Biochemist: How does a small helical binder cover a surface where leucines, prolines and aromatic rings lie among polar groups and charges of both signs? That is the problem posed by our target, a Retrotransposon Copia-like N-terminal domain-containing protein from the NPAAA clade.

The target sequence is: MSSTTQSLKITDPRSPFFLHPSDHPSVILTTVLLHGQTNYENWAKLMRNALKAKNKLDFILGNAIAPTDKASDEAYAWSLCNSMINSWIHNTIDPKLKSYIKCFETAKGLWDDLKE

The starting minibinder is: SEEDDDDSDEGLTEEEKAAKKKRRRARNMAWFKEILKQWLKAIKKQNPKTEEELRKQLENAEMLLKFAPSEELKKKIRAFIKEVEEKIKEAQQ

Structure prediction before any mutation:
């Protein structure tokens, strides 16, 4: 029997699904743009650190699991966070690279694609 | 009078549980609405200059529209989207 306890408070700042008013999609997490493999490790380190500071690192690690109840408030918050993080990642990619970047629905998918 | 000390969901009827869940959802949606309003305000403050920057602004506005919980907010976002779409057309000239 499913007994998944979803007692996450989406208004609790400690929740990975928390949405801060200042965390809009246009936020620039780092001024170091991803140019390619030569600076990937430096860019990735800065991005991971910034995401950790915003309590969102789990989205690119694959630890922020989409809630199974797609109609729940938690699923709504997850989807919004996921879309926001995708925007944040794209904001730090050199425009010259954007034609090579595949569109992914998940932040983890986008992140993993960039590793190559 | 002792029922006034009920501080949990235990002992609640199905109707009471449903009402409590509905109130929590309403509070959460009001919170999401306020967050999206602040995000729209921040996005509008941008001053994009290239077609690429304008298309990014459009994408962010469309994201907000998808998540907007009220028709009032949707109307504001749609109006902004229309403004951005006109600017993109101008940039393509």
């Amino acid at each position: 029997m499913s007994s998944t306890t979803q007692s996450l408070k989406i208004t609790d700042p400690r929740s990975p699904f928390f949405l801060h008013p200042s965390d809009h999609p246009s936020v620039i997490l780092t001024t170091v743009l991803l140019h390619g493999q030569t600076n990937y490790e430096n860019w990735a380190k800065l991005m991971r650190n910034a995401l950790k500071a915003k309590n969102k690192l789990d989205f690119i690690l694959g630890n922020a699991i989409a809630p199974t109840d797609k109609a729940s408030d938690e699923a709504y918050a997850w989807s919004l966070c996921n879309s926001m993080i995708n925007s944040w990642i794209h904001n730090t990619i050199d425009p010259k690279l954007k034609s090579y970047i595949k569109c992914f629905e998940t932040a983890k998918g986008l992140w993993d694609d960039l590793k190559e | 009078s002792e029922e006034d000390d009920d501080d949990s969901d235990e002992g609640l009827t199905e109707e009471e549980k449903a009402a409590k869940k509905k109130r929590r959802r309403a509070r959460n949606m009001a919170w999401f609405k306020e967050i999206l309003k602040q995000w729209l305000k921040a996005i509008k403050k941008q001053n994009p200059k290239t077609e690429e920057e304008l298309r990014k602004q459009l994408e962010n506005a469309e994201m907000l529209l998808k998540f907007a919980p009220s028709e009032e907010l949707k109307k504001k976002i749609r109006a902004f989207i229309k403004e951005v779409e006109e600017k993109i057309k101008e940039a393509q000239q």

Structural biologist: Every structure and binding outcome here is a computed prediction, not a measurement. Binder helix 1 lays W31, F32 and W39 across a stretch including target I10, F18, L19 and P21. Helix 2 brings M63 to target P25 and M84, and F67 to target Y76 and L80. Each round mutates the parent sequence, meaning the best binder so far.

Biochemist: What happens with F32E+Q46S?

Structural biologist: Predicted affinity is lower. F32 rests against target I10, L19, Y76 and A77, whereas glutamate keeps only Y76 and brings its negative charge near target D73. Binder L36 also loses target L80, and serine at loop position 46 gives up glutamine's hydrogen bond to target S26. Either mutation could contribute.

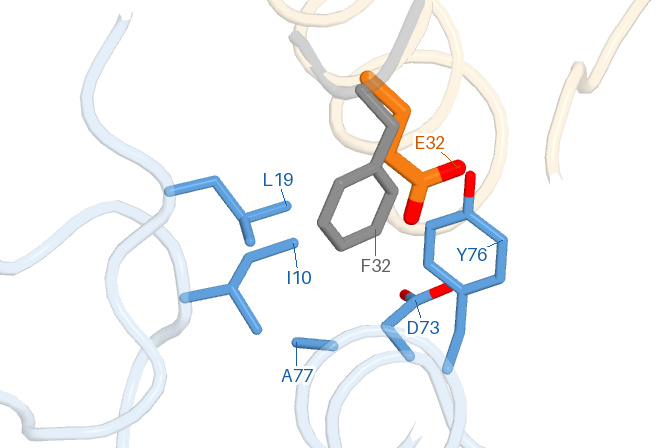
F32E beside target I10, L19, D73 and Y76, with the old side chain gray, the new one orange and the target's residues blue. Each close-up shows one of several predicted models, with close polar atoms joined by dashes; the discussion ignores those that don't recur across predictions.

Biochemist: And F32N+E52I+F67L?

Structural biologist: That is inferior by the score, and the binder cannot be placed reliably. The mutations remove the rings that meet target Y76, along with the salt bridge from E52 in helix 2 to target K98. Their effects cannot be separated.

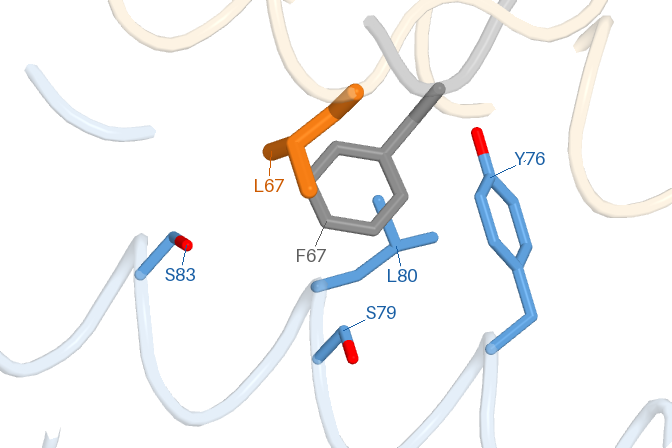
F67L with target Y76, S79, L80 and S83.

Biochemist: How does F32Y+K56Q+E59R fare?

Structural biologist: The modelled interaction gets stronger, and this becomes the parent sequence. Tyrosine retains target I10 and Y76, exchanging L19 and A77 for L80. In helix 2, Q56 hydrogen-bonds to target N91, which lysine only grazed, while R59 brings a like charge near target K98. Binder M29 also gains target Y76. The rearranged packing or the new hydrogen bond may be responsible.

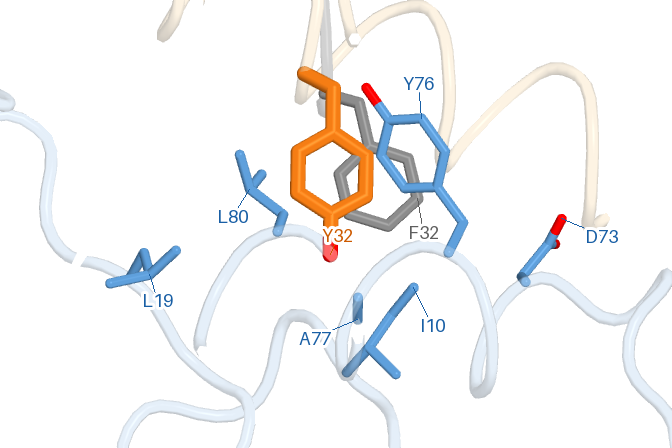
F32Y among target I10, L19, Y76, A77 and L80.

Biochemist: What about E2D+W31L?

Structural biologist: Predicted affinity drops. W31 covers target T11 and F18, but leucine hardly reaches T11. Shortening loop residue 2 removes a close approach to the similarly charged target D12, which should do no harm, so I suspect the lost aromatic surface.

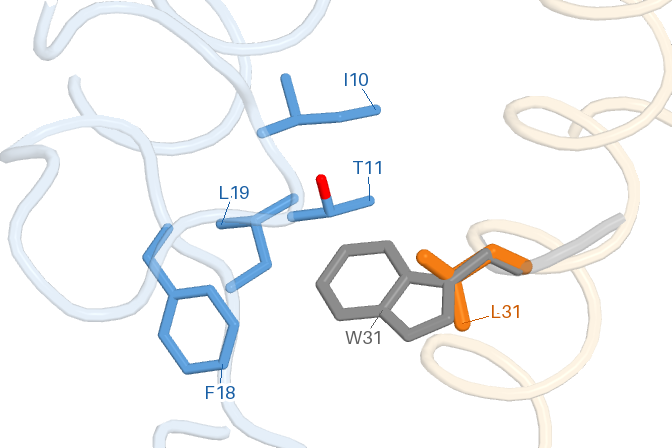
W31L with target I10, T11, F18 and L19.

Biochemist: What comes of Q38V+N60K?

Structural biologist: It is superior by the score, and both mutations are carried forward. In helix 2, K60 keeps asparagine's contact with target P25 and hydrogen bond to S26, but bonds to target N91 in place of S87. Position 38 in helix 1 merely brushes target P21 either way. Binder K66 gains a salt bridge to target E105 as binder E52 loses its bridge to target K98. Lysine's reach may help, though it is not tested alone.

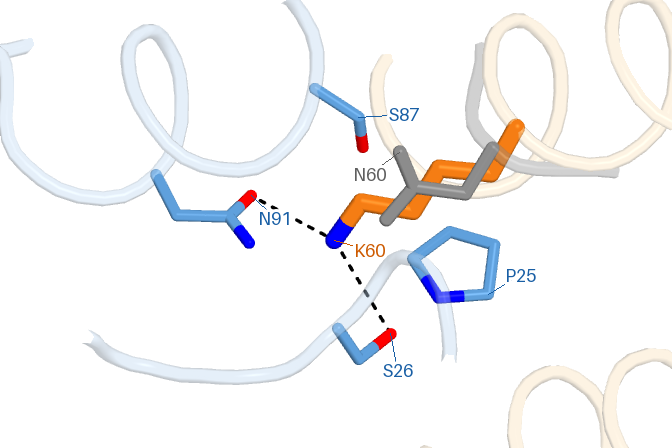
N60K with target P25, S26, S87 and N91.

Biochemist: Where does R24Y+L36V+R59L land?

Structural biologist: The modelled interaction weakens. In helix 1, Y24 leans on target K9, where arginine sat at the fringe of the acidic target D73 and E74, and V36 loses leucine's faint touch on target L80. L59 gives up arginine's packing against target H90. No single cause stands out.

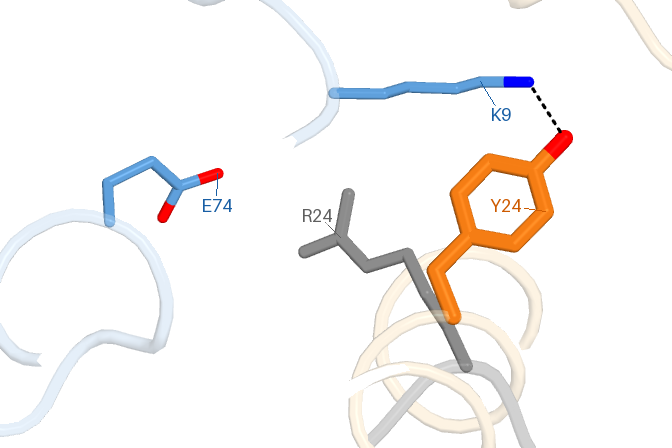
R24Y with target K9 and E74.

Biochemist: And the round with E3K+R24K+N28R?

Structural biologist: Predicted affinity is lower. In helix 1, R28 still lies against target I10 and turns asparagine's hydrogen bond with target D73 into a salt bridge. The lysines at 3 and 24 lose only marginal contacts, so the contacts do not explain the decline.

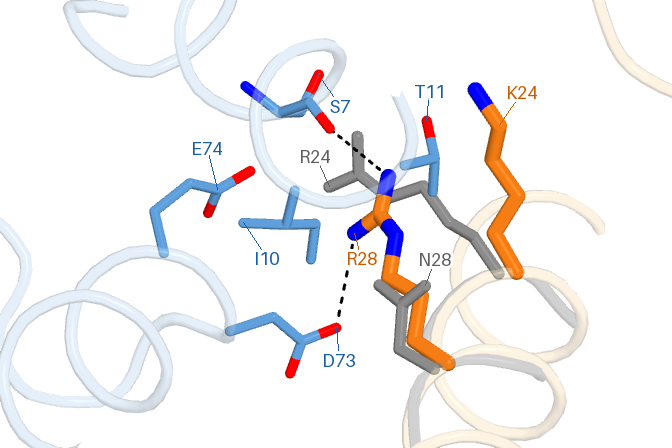
N28R and R24K with target I10, D73 and E74.

Biochemist: What does L36A+I43F do?

Structural biologist: It is far inferior by the score, and the binder sits differently. I43 in helix 1 rests on target P25, whereas F43 ends up at target T11, and A36 has no stable partner. Perhaps the ring cannot fit where isoleucine does, although trimming position 36 may contribute.

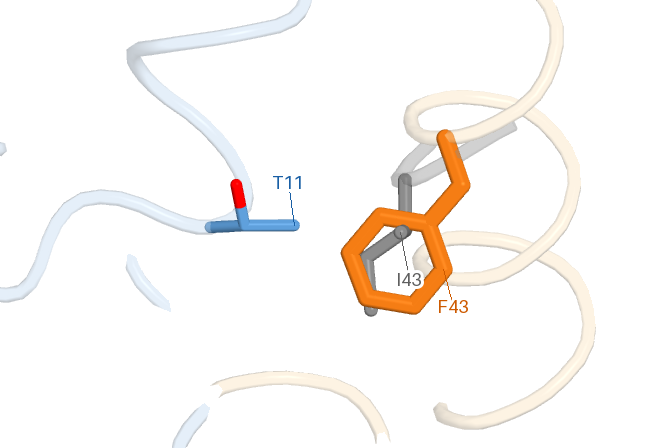
I43F near target T11, with the old binder laid onto the new pose.

Biochemist: How about I35R+L64I?

Structural biologist: Predicted affinity is about the same, so the parent sequence stays. In helix 1, R35 preserves the contact with target P21 and adds a hydrogen bond to the backbone of target L19. In helix 2, I64 settles more closely on target P25. The cost of taking arginine out of water may offset these gains.

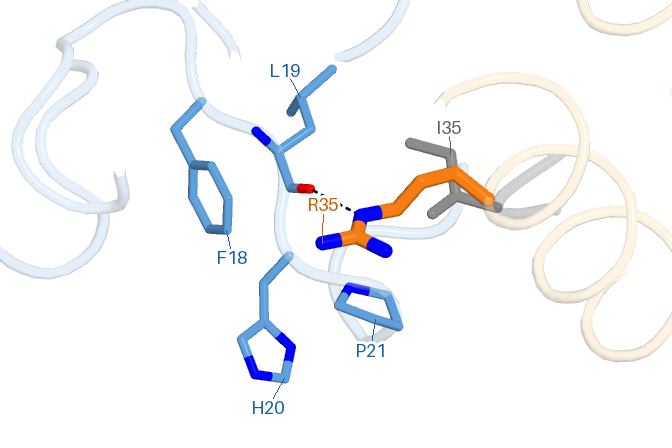
I35R with target F18, L19, H20 and P21.

Biochemist: What about reversing charges with E3R+R59E?

Structural biologist: The modelled interaction is essentially unchanged, and neither mutation is kept. Loop residue 3 loses a glancing contact with target K9. E59 gives up arginine's packing on target H90 but also ends its repulsion with target K98. These effects may cancel, or simply matter little.

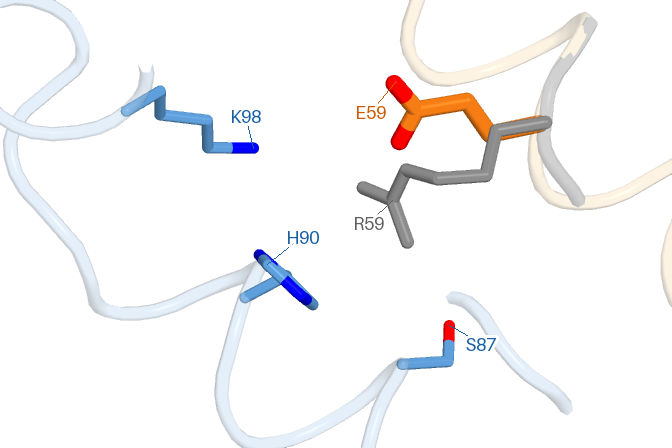
R59E with target S87, H90 and K98.

Biochemist: What is the result for I43K+Q46Y?

Structural biologist: Predicted affinity is much lower, with no dependable binding arrangement. In the parent sequence, I43 meets the nonpolar ring of target P25, while Q46 scarcely reaches target S26. A charge at 43 plausibly spoils that packing, but the bulky tyrosine could also interfere.

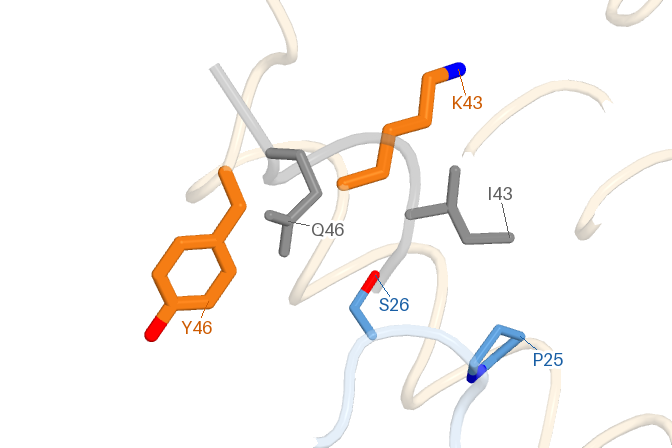
Q46Y and I43K near target P25 and S26, with the variant laid onto the earlier design's pose.

Biochemist: And Y32F+Q56K, restoring the starting residues?

Structural biologist: It is inferior by the score. Phenylalanine keeps target I10 and Y76 but trades L80 for A77. Lysine puts a positive charge near target K98, which glutamine only skims. This supports the Y32 and Q56 pair without showing which matters more.

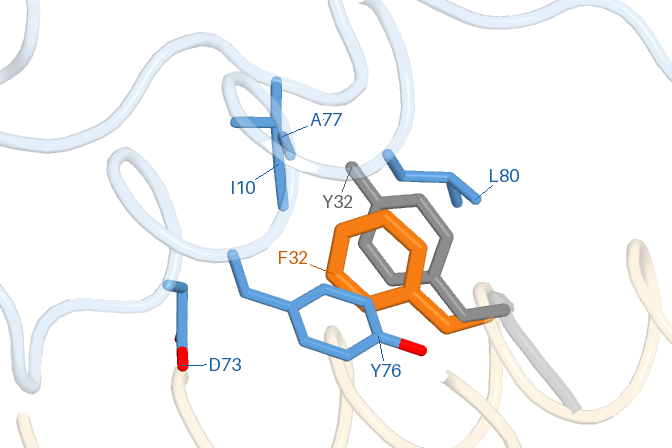
Y32F with target I10, Y76, A77 and L80.

Biochemist: How does Q56D+F67L compare?

Structural biologist: The modelled interaction gets weaker, even though D56 forms a salt bridge with target K98. L67 retains the backbone hydrogen bond to target Y76 but loses the ring's packing against Y76 and S83, and helix 1 contacts shift too. The lost packing may outweigh the charge pair.

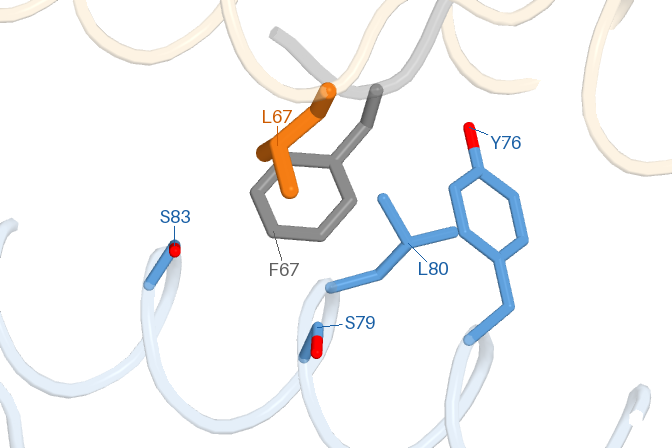
F67L against target Y76, S79, L80 and S83.

Biochemist: What follows from K17E+Y32Q?

Structural biologist: Predicted affinity falls sharply, and the binder's placement becomes uncertain. K17 in helix 1 has no lasting target contact, whereas Y32 lies against target I10, Y76 and L80. Replacing that ring with a flexible amide is the likelier cause.

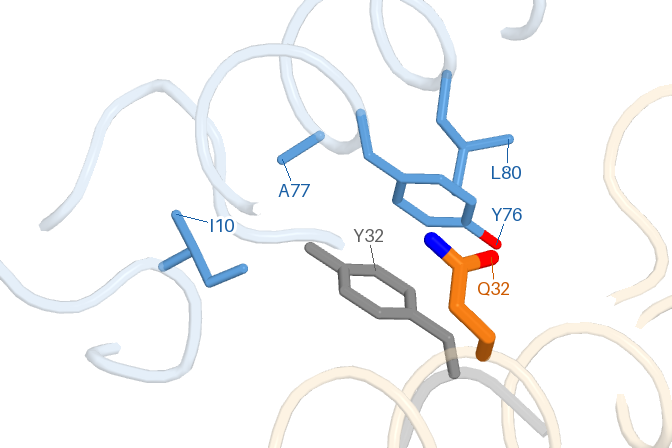
Y32Q near target I10, Y76 and L80, with the variant laid onto the earlier design's pose.

Biochemist: And G11T+F67I?

Structural biologist: The modelled interaction is much weaker. Binder loop position 11 makes no consistent contact either way. I67 keeps the backbone hydrogen bond but packs only against target L80, losing Y76, S79 and S83, and binder W39 slips off target L80. A beta-branched side chain seems a poor substitute for the flat ring.

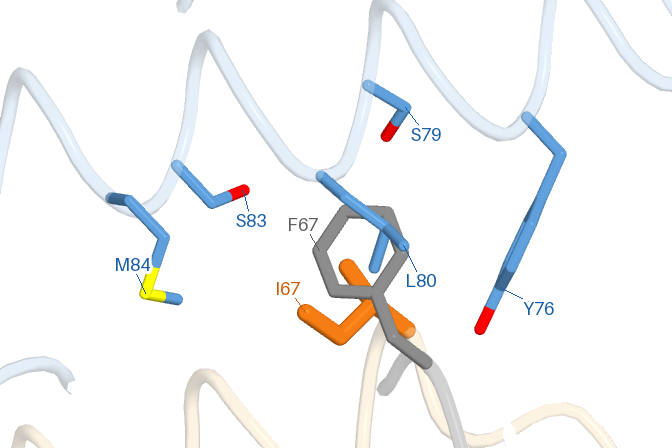
F67I with target Y76, S79, L80 and S83.

Biochemist: What does E3R+E10V+Y32A give?

Structural biologist: Lower predicted affinity. Alanine touches target Y76 but cannot span to I10 and L80 as tyrosine does, and binder K60 loses its hydrogen bond to target S26. Binder loop positions 3 and 10 hardly engage the target before or after, which suggests that the missing ring is responsible.

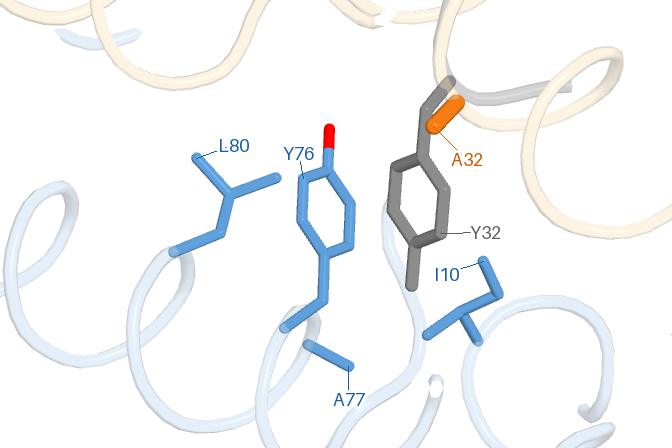
Y32A with target I10, Y76, A77 and L80.

Biochemist: What happens with W31Y+L36F?

Structural biologist: Predicted affinity is higher, and this becomes the parent sequence. Y31 keeps tryptophan's contacts with target T11 and F18 and adds a hydrogen bond to the backbone of target L19. F36 sits against target L80, which leucine hardly reached. Binder V38 and L64 also close onto target P21 and P25, respectively. Either mutation could underlie the gain.

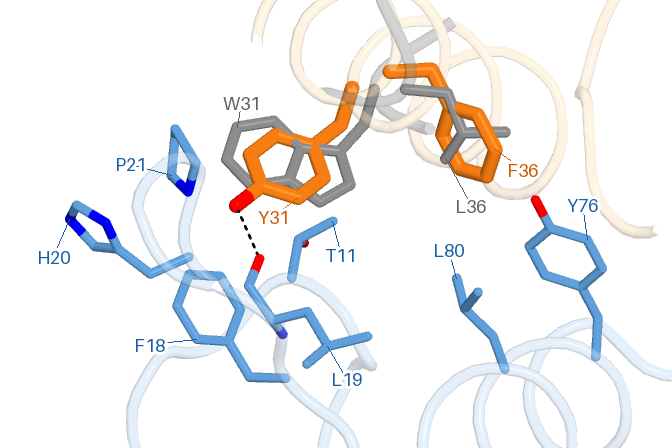
W31Y and L36F with target T11, F18, L19 and L80.

Biochemist: How does R25K+Q46N fare?

Structural biologist: It is about level by the score, so the parent sequence stands. K25 in helix 1 preserves arginine's salt bridge with target D73. N46 hydrogen-bonds to target S26, which glutamine only approached, but this may simply replace a bond to water.

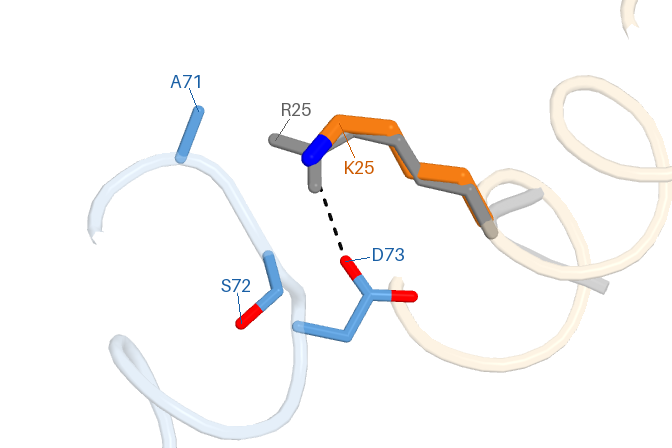
R25K with target A71, S72 and D73.

Biochemist: Which design is best overall?

Structural biologist: The one carrying W31Y+F32Y+L36F+Q38V+K56Q+E59R+N60K. It is far superior to the start by the score, and its interface is predicted with confidence.

Its sequence is: SEEDDDDSDEGLTEEEKAAKKKRRRARNMAYYKEIFKVWLKAIKKQNPKTEEELRQQLRKAEMLLKFAPSEELKKKIRAFIKEVEEKIKEAQQ

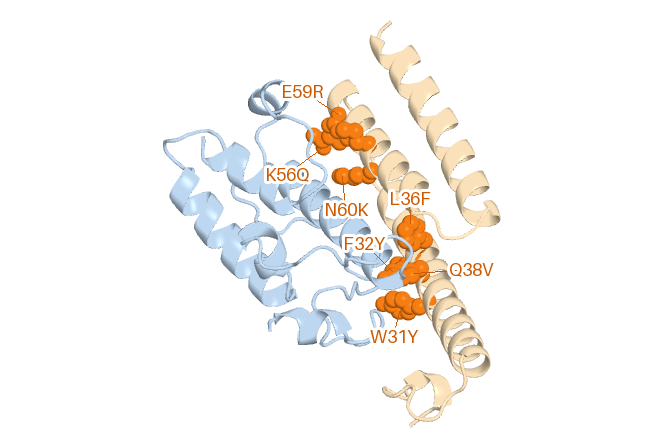
The whole final complex, with the target pale blue, the binder pale orange and the side chains that differ from the start as orange spheres.

Biochemist: So what does this target want from a binder?

Structural biologist: The predictions favor aromatic side chains at binder positions 32, 36 and 67, around target Y76 and L80, and a tyrosine at 31 that both packs and hydrogen-bonds. Binder W39, I43 and M63 cover target P25 and its surroundings, though W39 and M63 are never varied. At the polar edge, the favored design has neutral Q56, K60 reaching target S26 and N91, and positive side chains at 24 and 25 facing target E74 and D73.

Since the mutations come in groups, each assignment is an inference. Still, the predictions argue against small or nonaromatic polar residues at 32, aliphatic replacements at 31 and 67, and a charge or bulky ring at 43. They also favor preserving that packing over adding salt bridges, which here do not reliably raise predicted affinity.